Side-chain edits to a minibinder against a Streptomyces niveus DUF6415 protein

The starting design was an 81-residue minibinder with four helices and a short strand, directed at a DUF6415 family natural product biosynthesis protein from Streptomyces niveus. Its second and third helices lay against a target helix and the flanking loops, while its strand paired with a strand near the target's C-terminus. All structures and effects on binding described here were computed predictions, not laboratory measurements.

Target sequence: MSAARIPAQPDAGPGHATGWPPERPVRRLSSVTGTSQRPVAQWQPPVEAAVLARMADLLRQVIPMEQIVDDIGDVLSNQDPRPAEFADIAERLRADVARLITIAGSDRKARSDIQARLRVERARALSAQTLPELSPETLEADCRQSVGYLRRLANAADDLLEHLAEIGIVKRVA

Starting design: SSYYERLSPPEKEVLDLAFYLMDRYENKGYFTKEALRRLAEILEEVIDLMGETIGDDPEAQAVFKKIKRFYEKVRKEVEAQ

Structure prediction before any mutation:
């Protein structure tokens, strides 16, 4: 299964709450343009690269659900997705559904919760459907069917996510 | 900051990921209970390692303080479960 990738490099846009990574380097660093391509470790004594790589891998495995919320919201907005986006959106929503189903299946409380099971069943069934082919002869109707499918899939993901939050399996922090 | 630019690539990657997660946490992201528990455990290891290795550079200490503060928030959330 191809897991959704967490960005390895965060975007340092304006107003970044954490201030990391710094958006602009300090000016005084202009003198380092001739610096070696092999920077020395700052943490001393040096930590083995394998240890740091393992820590990075563990941090990557902590997946925030923000992408799932964003994917759902993008589809359920007042603006329909464009036909060029249909396949990409479906792929993302199906991956999101798969992740939510995995979360529900890994928790004893969710496995025994009838409402969670019903929402999993609905989300799985919708995720298994295929996106309609777009035909030039019926393009407008095909696009309406595709948008309808995407919105039903997003609603199923949203209903499952909300229920998992209601029963305490996921947490909206802060 | 000049501290960020001095970090080796493996050091940068650990901190980039920790701050990425901090940003998502502070912007009211959703986490599973298990993800928060794992995050608290990993951050504790990062903090232990940094406390022994980062030295007295004020910029390094400021970064370390932010990560310790993040860990305390996550730990409290895990304990409230």
């Amino acid at each position: 299964m191809s897991a959704a990738r967490i960005p390895a490099q965060p975007d340092a846009g304006p107003g970044h709450a954490t201030g990391w990574p710094p958006e602009r380097p300090v000016r005084r660093l202009s003198s380092v343009t001739g610096t070696s391509q092999r920077p020395v470790a700052q943490w001393q004594p040096p930590v083995e690269a394998a240890v740091l790589a393992r820590m990075a891998d563990l941090l990557r495995q902590v997946i925030p659900m923000e992408q799932i919320v964003d994917d759902i919201g993008d589809v359920l907005s007042n603006q329909d997705p464009r036909p060029a986006e249909f396949a990409d959106i479906a792929e993302r929503l199906r991956a999101d559904v798969a992740r939510l189903i995995t979360i529900a299946g890994s928790d004893r409380k969710a496995r025994s919760d009838i409402q969670a099971r019903l929402r999993v069943e609905r989300a799985r069934a919708l995720s298994a459907q295929t996106l309609p082919e777009l035909s030039p002869e019926t393009l407008e109707a095909d696009c309406r069917q595709s948008v309808g499918y995407l919105r039903r899939l997003a609603n199923a993901a949203d209903d499952l996510l909300e229920h998992l939050a209601e029963i305490g399996i996921v947490k909206r922090v802060a | 900051s000049s501290y960020y630019e001095r970090l080796s690539p493996p050091e940068k990657e650990v901190l980039d990921l920790a701050f990425y997660l901090m940003d998502r946490y502070e912007n009211k992201g959703y986490f599973t209970k298990e993800a928060l528990r794992r995050l608290a455990e990993i951050l504790e290891e990062v903090i232990d390692l940094m406390g022994e290795t980062i030295g007295d550079d004020p910029e390094a200490q400021a970064v370390f303080k932010k990560i310790k503060r993040f860990y305390e928030k996550v730990r409290k959330e895990v304990e409230a479960q």

The first candidate, Glu77Asp in the binder's fourth helix, showed essentially no change in predicted affinity. The shorter aspartate kept the salt bridge to target Lys171 but no longer rested against that residue, which suggested that the extra packing mattered little. The starting design remained the working design.

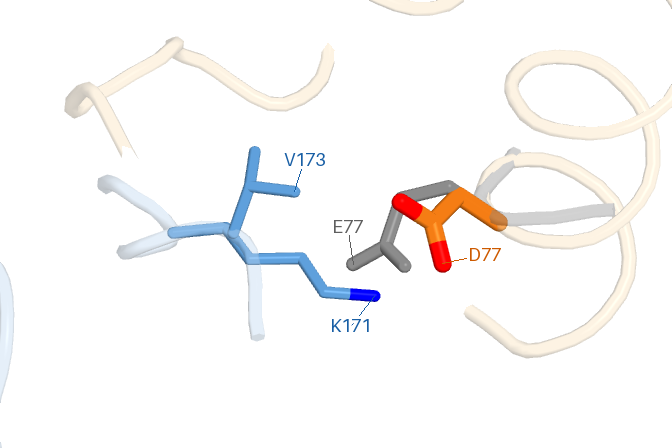
Glu77Asp beside target Lys171 and Val173, with the old side chain in gray, the new one in orange and target residues in blue. In every panel, a dashed line is a polar contact in that particular model; the text goes by what most predictions agree on, which may be fewer bonds.

For Tyr30Trp, in the binder's strand, the model predicted improved binding. Both residues made a backbone hydrogen bond with target Met65 and touched target Val69, Val170 and Arg172. Tryptophan gave up packing against Met65 in this model but reached target Leu161 and Ala165, so its larger ring probably filled a hydrophobic pocket more completely. The edit entered the working design.

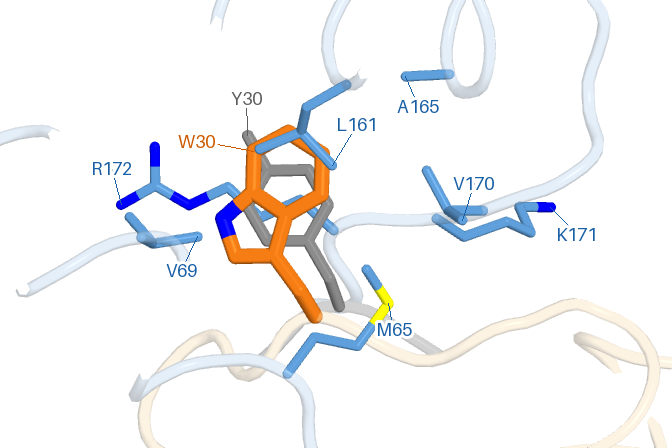
Tyr30Trp among target Met65, Val69, Leu161, Ala165, Val170 and Arg172.

With Tyr25Phe, late in the binder's second helix, predicted affinity improved. Either ring lay against target Val173, a nonpolar neighbor that may suit a ring without a hydroxyl. The pose also shifted, bringing binder Lys33 against target Ile169 and giving binder Glu77 a backbone hydrogen bond to target Lys171, so the benefit may have been indirect. Phe25 was carried forward.

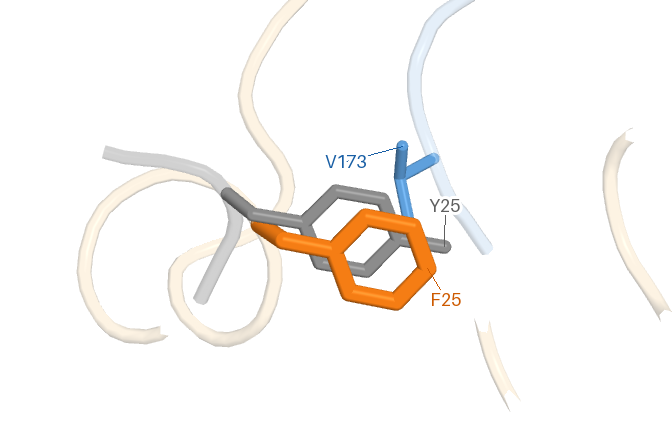
Tyr25Phe next to target Val173.

Carrying Glu11Met near the start of its second helix, the binder was expected to bind less readily. Glutamate had nestled against target Ala41, Gln42 and Trp43 and hydrogen-bonded to the backbone of the latter two. In a shifted pose, methionine touched target Trp43, Pro45 and Leu52 but made neither bond. Nonpolar contact apparently could not replace a carboxylate accepting hydrogen bonds from this loop, and Glu11 was retained.

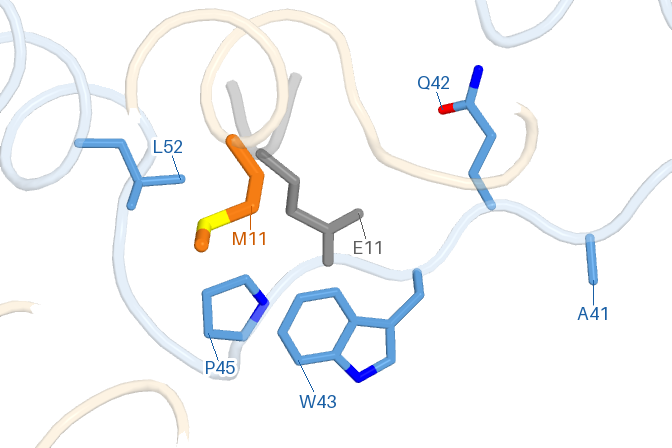
Glu11Met with target Ala41, Gln42, Trp43, Pro45 and Leu52.

A candidate combining Tyr3Trp, Glu11Tyr and Ile42Val came out behind the working design in predicted affinity. In the binder's first helix, Trp3 lost the tyrosine's hydrogen bond to target Trp43 and found no stable partner. Binder Tyr11 exchanged the glutamate's hold on the target loop for contact with target Leu52, while Val42, in the third helix, still met target Leu58 and Leu59. Losing Glu11 was a plausible cause, given the methionine result, but the edits were not separated and none was kept.

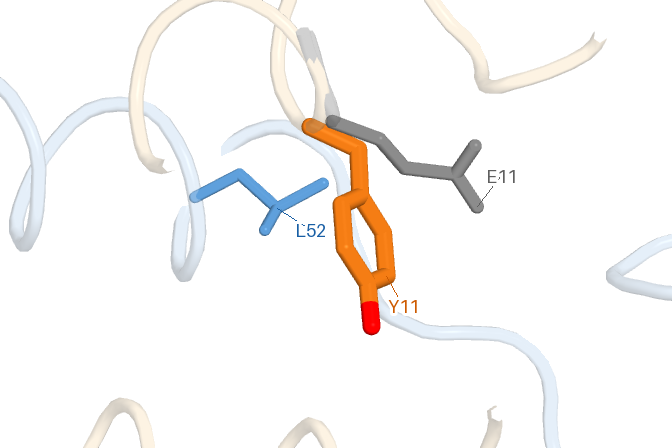
Glu11Tyr near target Leu52, with the old binder superimposed on the new pose.

According to the model, Tyr4Arg, Glu11Gln and Phe25Trp together likely diminished binding by a large margin. Binder position 4 moved from target Gly13 and Pro14 to target Trp20, and binder Trp25 stayed against target Val173. Binder Gln11 touched target Trp43 but, despite resembling glutamate in shape, made neither hydrogen bond to the loop backbone. This again pointed to the carboxylate, although the other edits may have added to the loss. The candidate was discarded.

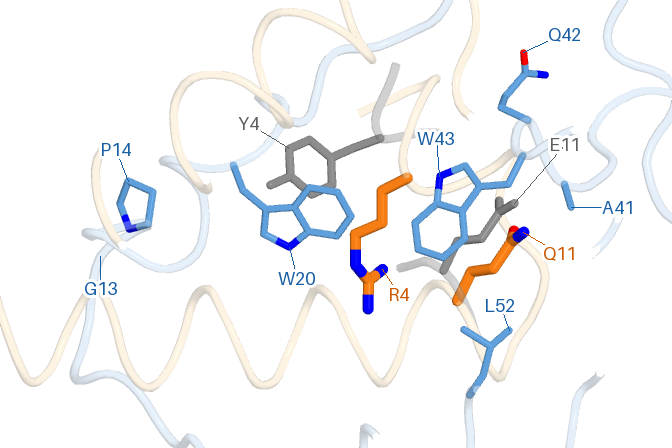
Glu11Gln and Tyr4Arg with target Gly13, Pro14, Trp20, Ala41, Gln42 and Trp43.

Phe31Met, in the binder's strand, gave a large loss in predicted affinity. Phenylalanine had spanned target Val62, Pro64 and Val173. Methionine kept the backbone pairing with target Lys171 and the Val173 contact, but lost Val62 and Pro64 as the pose moved. A broad, rigid ring seemed to bridge these two stretches of the target in a way that a flexible chain could not, and Phe31 stayed.

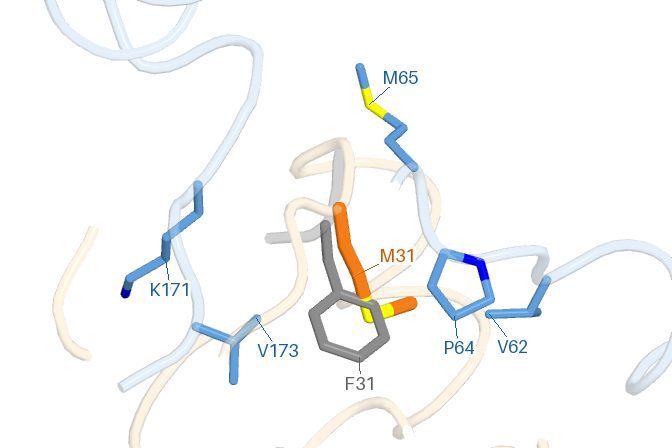
Phe31Met among target Val62, Pro64, Met65, Lys171 and Val173.

For Arg24Lys, Lys33Arg and Leu49Val together, the model indicated improved binding. Lys24, in the binder's second helix, remained against target Pro64 and added a salt bridge to target Glu66. In the third helix, Arg33 kept the backbone hydrogen bond with target Ile169 but lost the packing there, while Val49 touched target Trp43 as well as the leucine's partners, Val47 and Met55. The binder resettled, bringing its Ile42 and Glu45 onto target Met55 and its Val14 onto target Ala56. The new charge pair or a closer fit around the smaller valine could have explained the gain, but neither was tested alone. All three edits joined the working design.

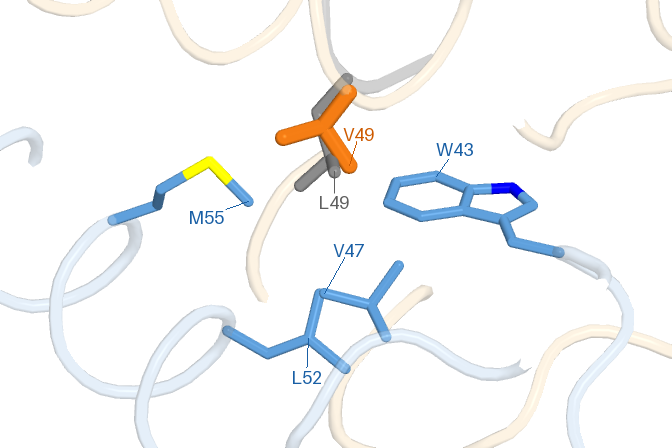
Leu49Val beside target Trp43, Val47, Leu52 and Met55.

With Tyr4Met, Ser8Glu and Glu52Arg, predicted affinity held about steady. Binder Met4 lost the contact that tyrosine had by then made with target Met1. Glu8, in the binder's first loop, settled against target Val40, and Arg52, in its third helix, only grazed target Gln44 and Pro45, as glutamate had. These peripheral contacts appeared either minor or mutually offsetting, and the edits were not adopted.

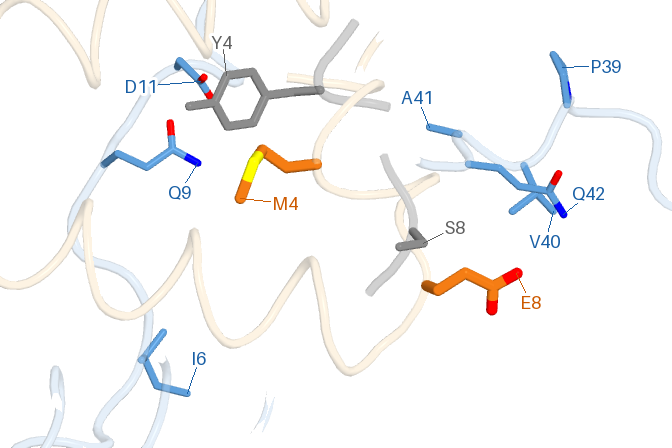
Ser8Glu and Tyr4Met with target Ile6, Gln9, Asp11 and Pro39 through Gln42.

Bearing Tyr3Phe, the binder was expected to bind much as before. Removing the hydroxyl eliminated the hydrogen bond to target Trp43 and left the ring without a lasting contact. That bond was perhaps dispensable, or was offset in the shifted pose, where binder Glu11 and Met50 reached target Leu52. The working design kept Tyr3.

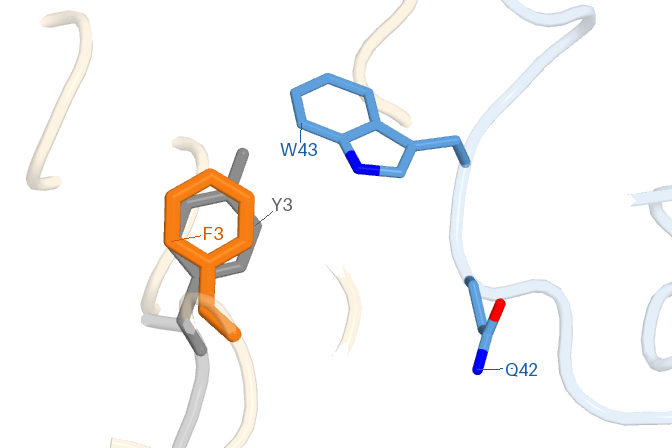
Tyr3Phe near target Gln42 and Trp43.

The combination of Phe19Tyr, Tyr20Leu and Thr53Ala fell behind the working design in computed affinity. In the binder's second helix, neither residue at position 19 engaged the target consistently, whereas Leu20 lost the tyrosine's contacts with target Arg5 and Pro64. In the third helix, Ala53 kept the backbone hydrogen bond with target Gln44 and still touched target Trp43, but no longer packed against Gln44. Reduced packing at position 20 or 53 was a likely cause, and the edits were dropped.

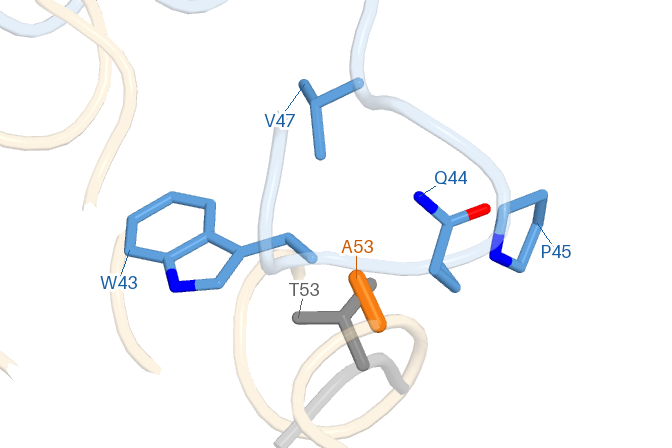
Thr53Ala beside target Trp43, Gln44, Pro45 and Val47.

Judging from the model, Phe19Trp likely had no appreciable effect on binding. Neither ring held a stable contact with the target, so the added aromatic surface apparently had nothing to bury against. Phe19 remained in the working design.

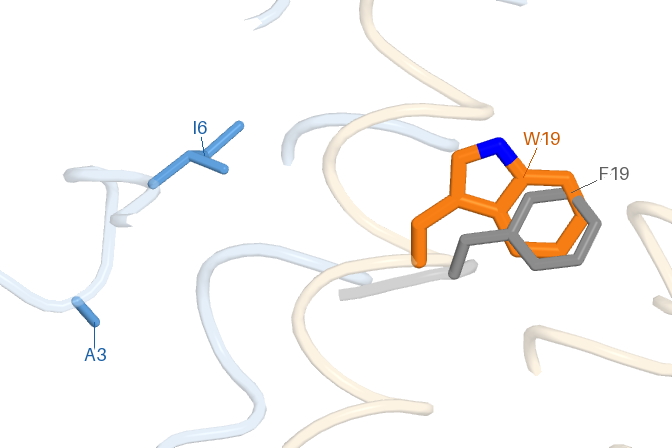
Phe19Trp with target Ala3 and Ile6.

Ile42Phe, in the binder's third helix, produced a large loss in predicted affinity. Isoleucine had fitted against Met55, Leu58 and Leu59 of the target helix. Phenylalanine lost Leu59, and binder Val14 parted from target Ala56. Since the smaller valine had earlier kept both leucine contacts, the ring was probably too bulky or poorly shaped for this site. The edit was rejected.

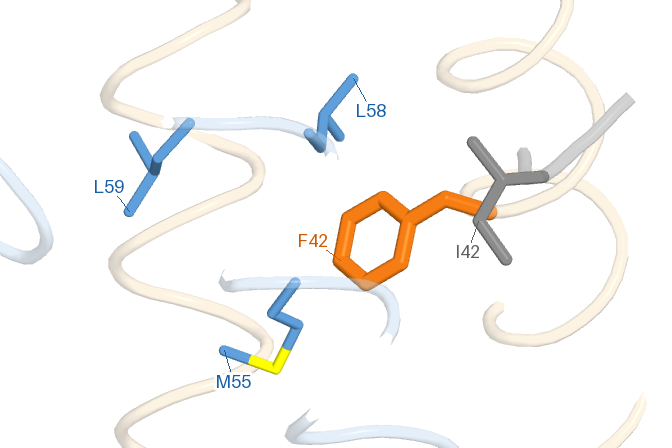
Ile42Phe against target Met55, Leu58 and Leu59.

For Arg6Phe, in the binder's first helix, the model returned essentially unaltered binding. Arginine had leaned on target Gln42 and hydrogen-bonded to it, whereas phenylalanine lay against target Val40. Trading a polar contact for a nonpolar one seemed roughly neutral here, and the working design kept Arg6.

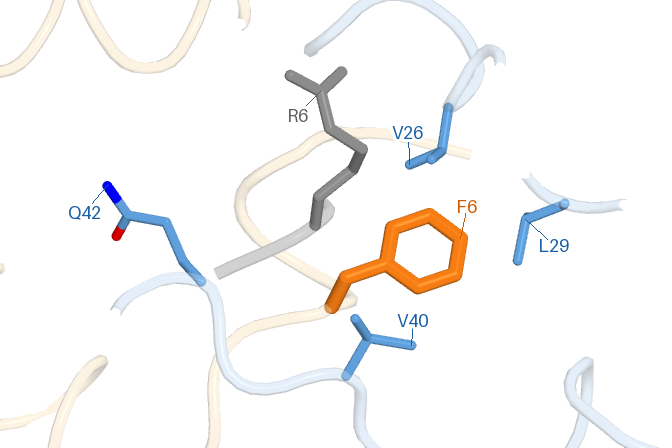
Arg6Phe with target Val26, Leu29, Val40 and Gln42.

With Asp16Glu, Trp30Glu and Thr53Pro, predicted affinity declined sharply. Position 16, in the binder's second helix, had no firm contact before or after. Binder Glu30 lost all of the tryptophan's pocket contacts and its backbone bond with target Met65, and merely brushed target Pro64 in the shifted pose. Binder Pro53, which has no amide hydrogen to donate, lost the backbone bond with target Gln44 and the packing against that residue and Trp43. A charge at a hydrophobic site and a proline in a helix were both plausible causes, though their shares could not be separated. None of these edits was kept.

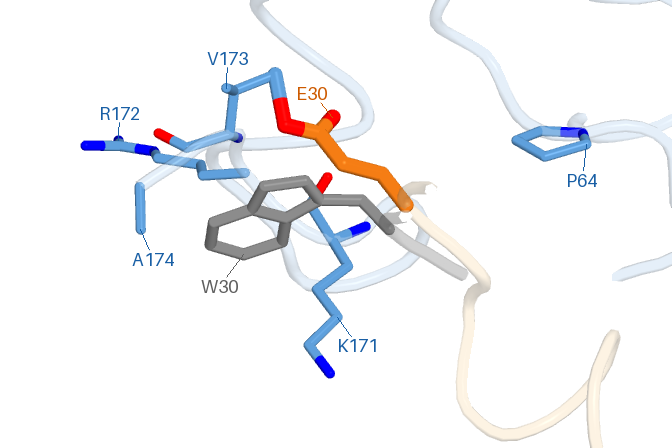
Trp30Glu with target Pro64 and Lys171 through Ala174, the old binder being superimposed on the new pose.

The best design overall carried Arg24Lys, Tyr25Phe, Tyr30Trp, Lys33Arg and Leu49Val. It was predicted to bind far better than the starting design, and its interface was modelled with confidence.

Final design: SSYYERLSPPEKEVLDLAFYLMDKFENKGWFTREALRRLAEILEEVIDVMGETIGDDPEAQAVFKKIKRFYEKVRKEVEAQ

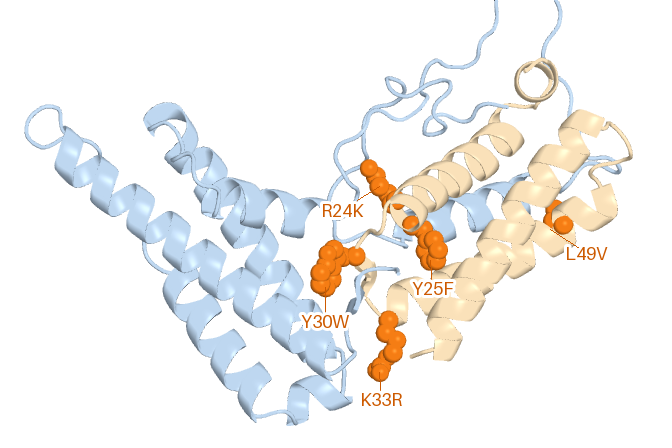
The final complex, with the target in pale blue, the binder in pale orange and side chains that differ from the start as orange spheres.

Taken together, the predictions favored a binder that held three parts of this target. Near the target's C-terminal strand, they favored backbone pairing supported by aromatic binder residues: tryptophan at position 30 for the pocket lined by target Val69, Leu161, Ala165 and Val170, and phenylalanine at 25 and 31 against target Val173. Along the target helix bearing Met55, Leu58 and Leu59, they favored branched aliphatic residues, namely isoleucine at binder position 42 and possibly valine at 49, which was tested only alongside Arg33 and the salt-bridging Lys24. At the target loop around Gln42 and Trp43, they favored glutamate at binder position 11 to accept hydrogen bonds from the backbone. Binder positions 3, 6, 19 and 77 each tolerated a single edit without benefit. The predictions disfavored replacing binder Glu11, a flexible chain at 31 and a bulky ring at 42, and, on the evidence of combined edits only, an acidic residue at 30 and the loss of Tyr20 or Thr53.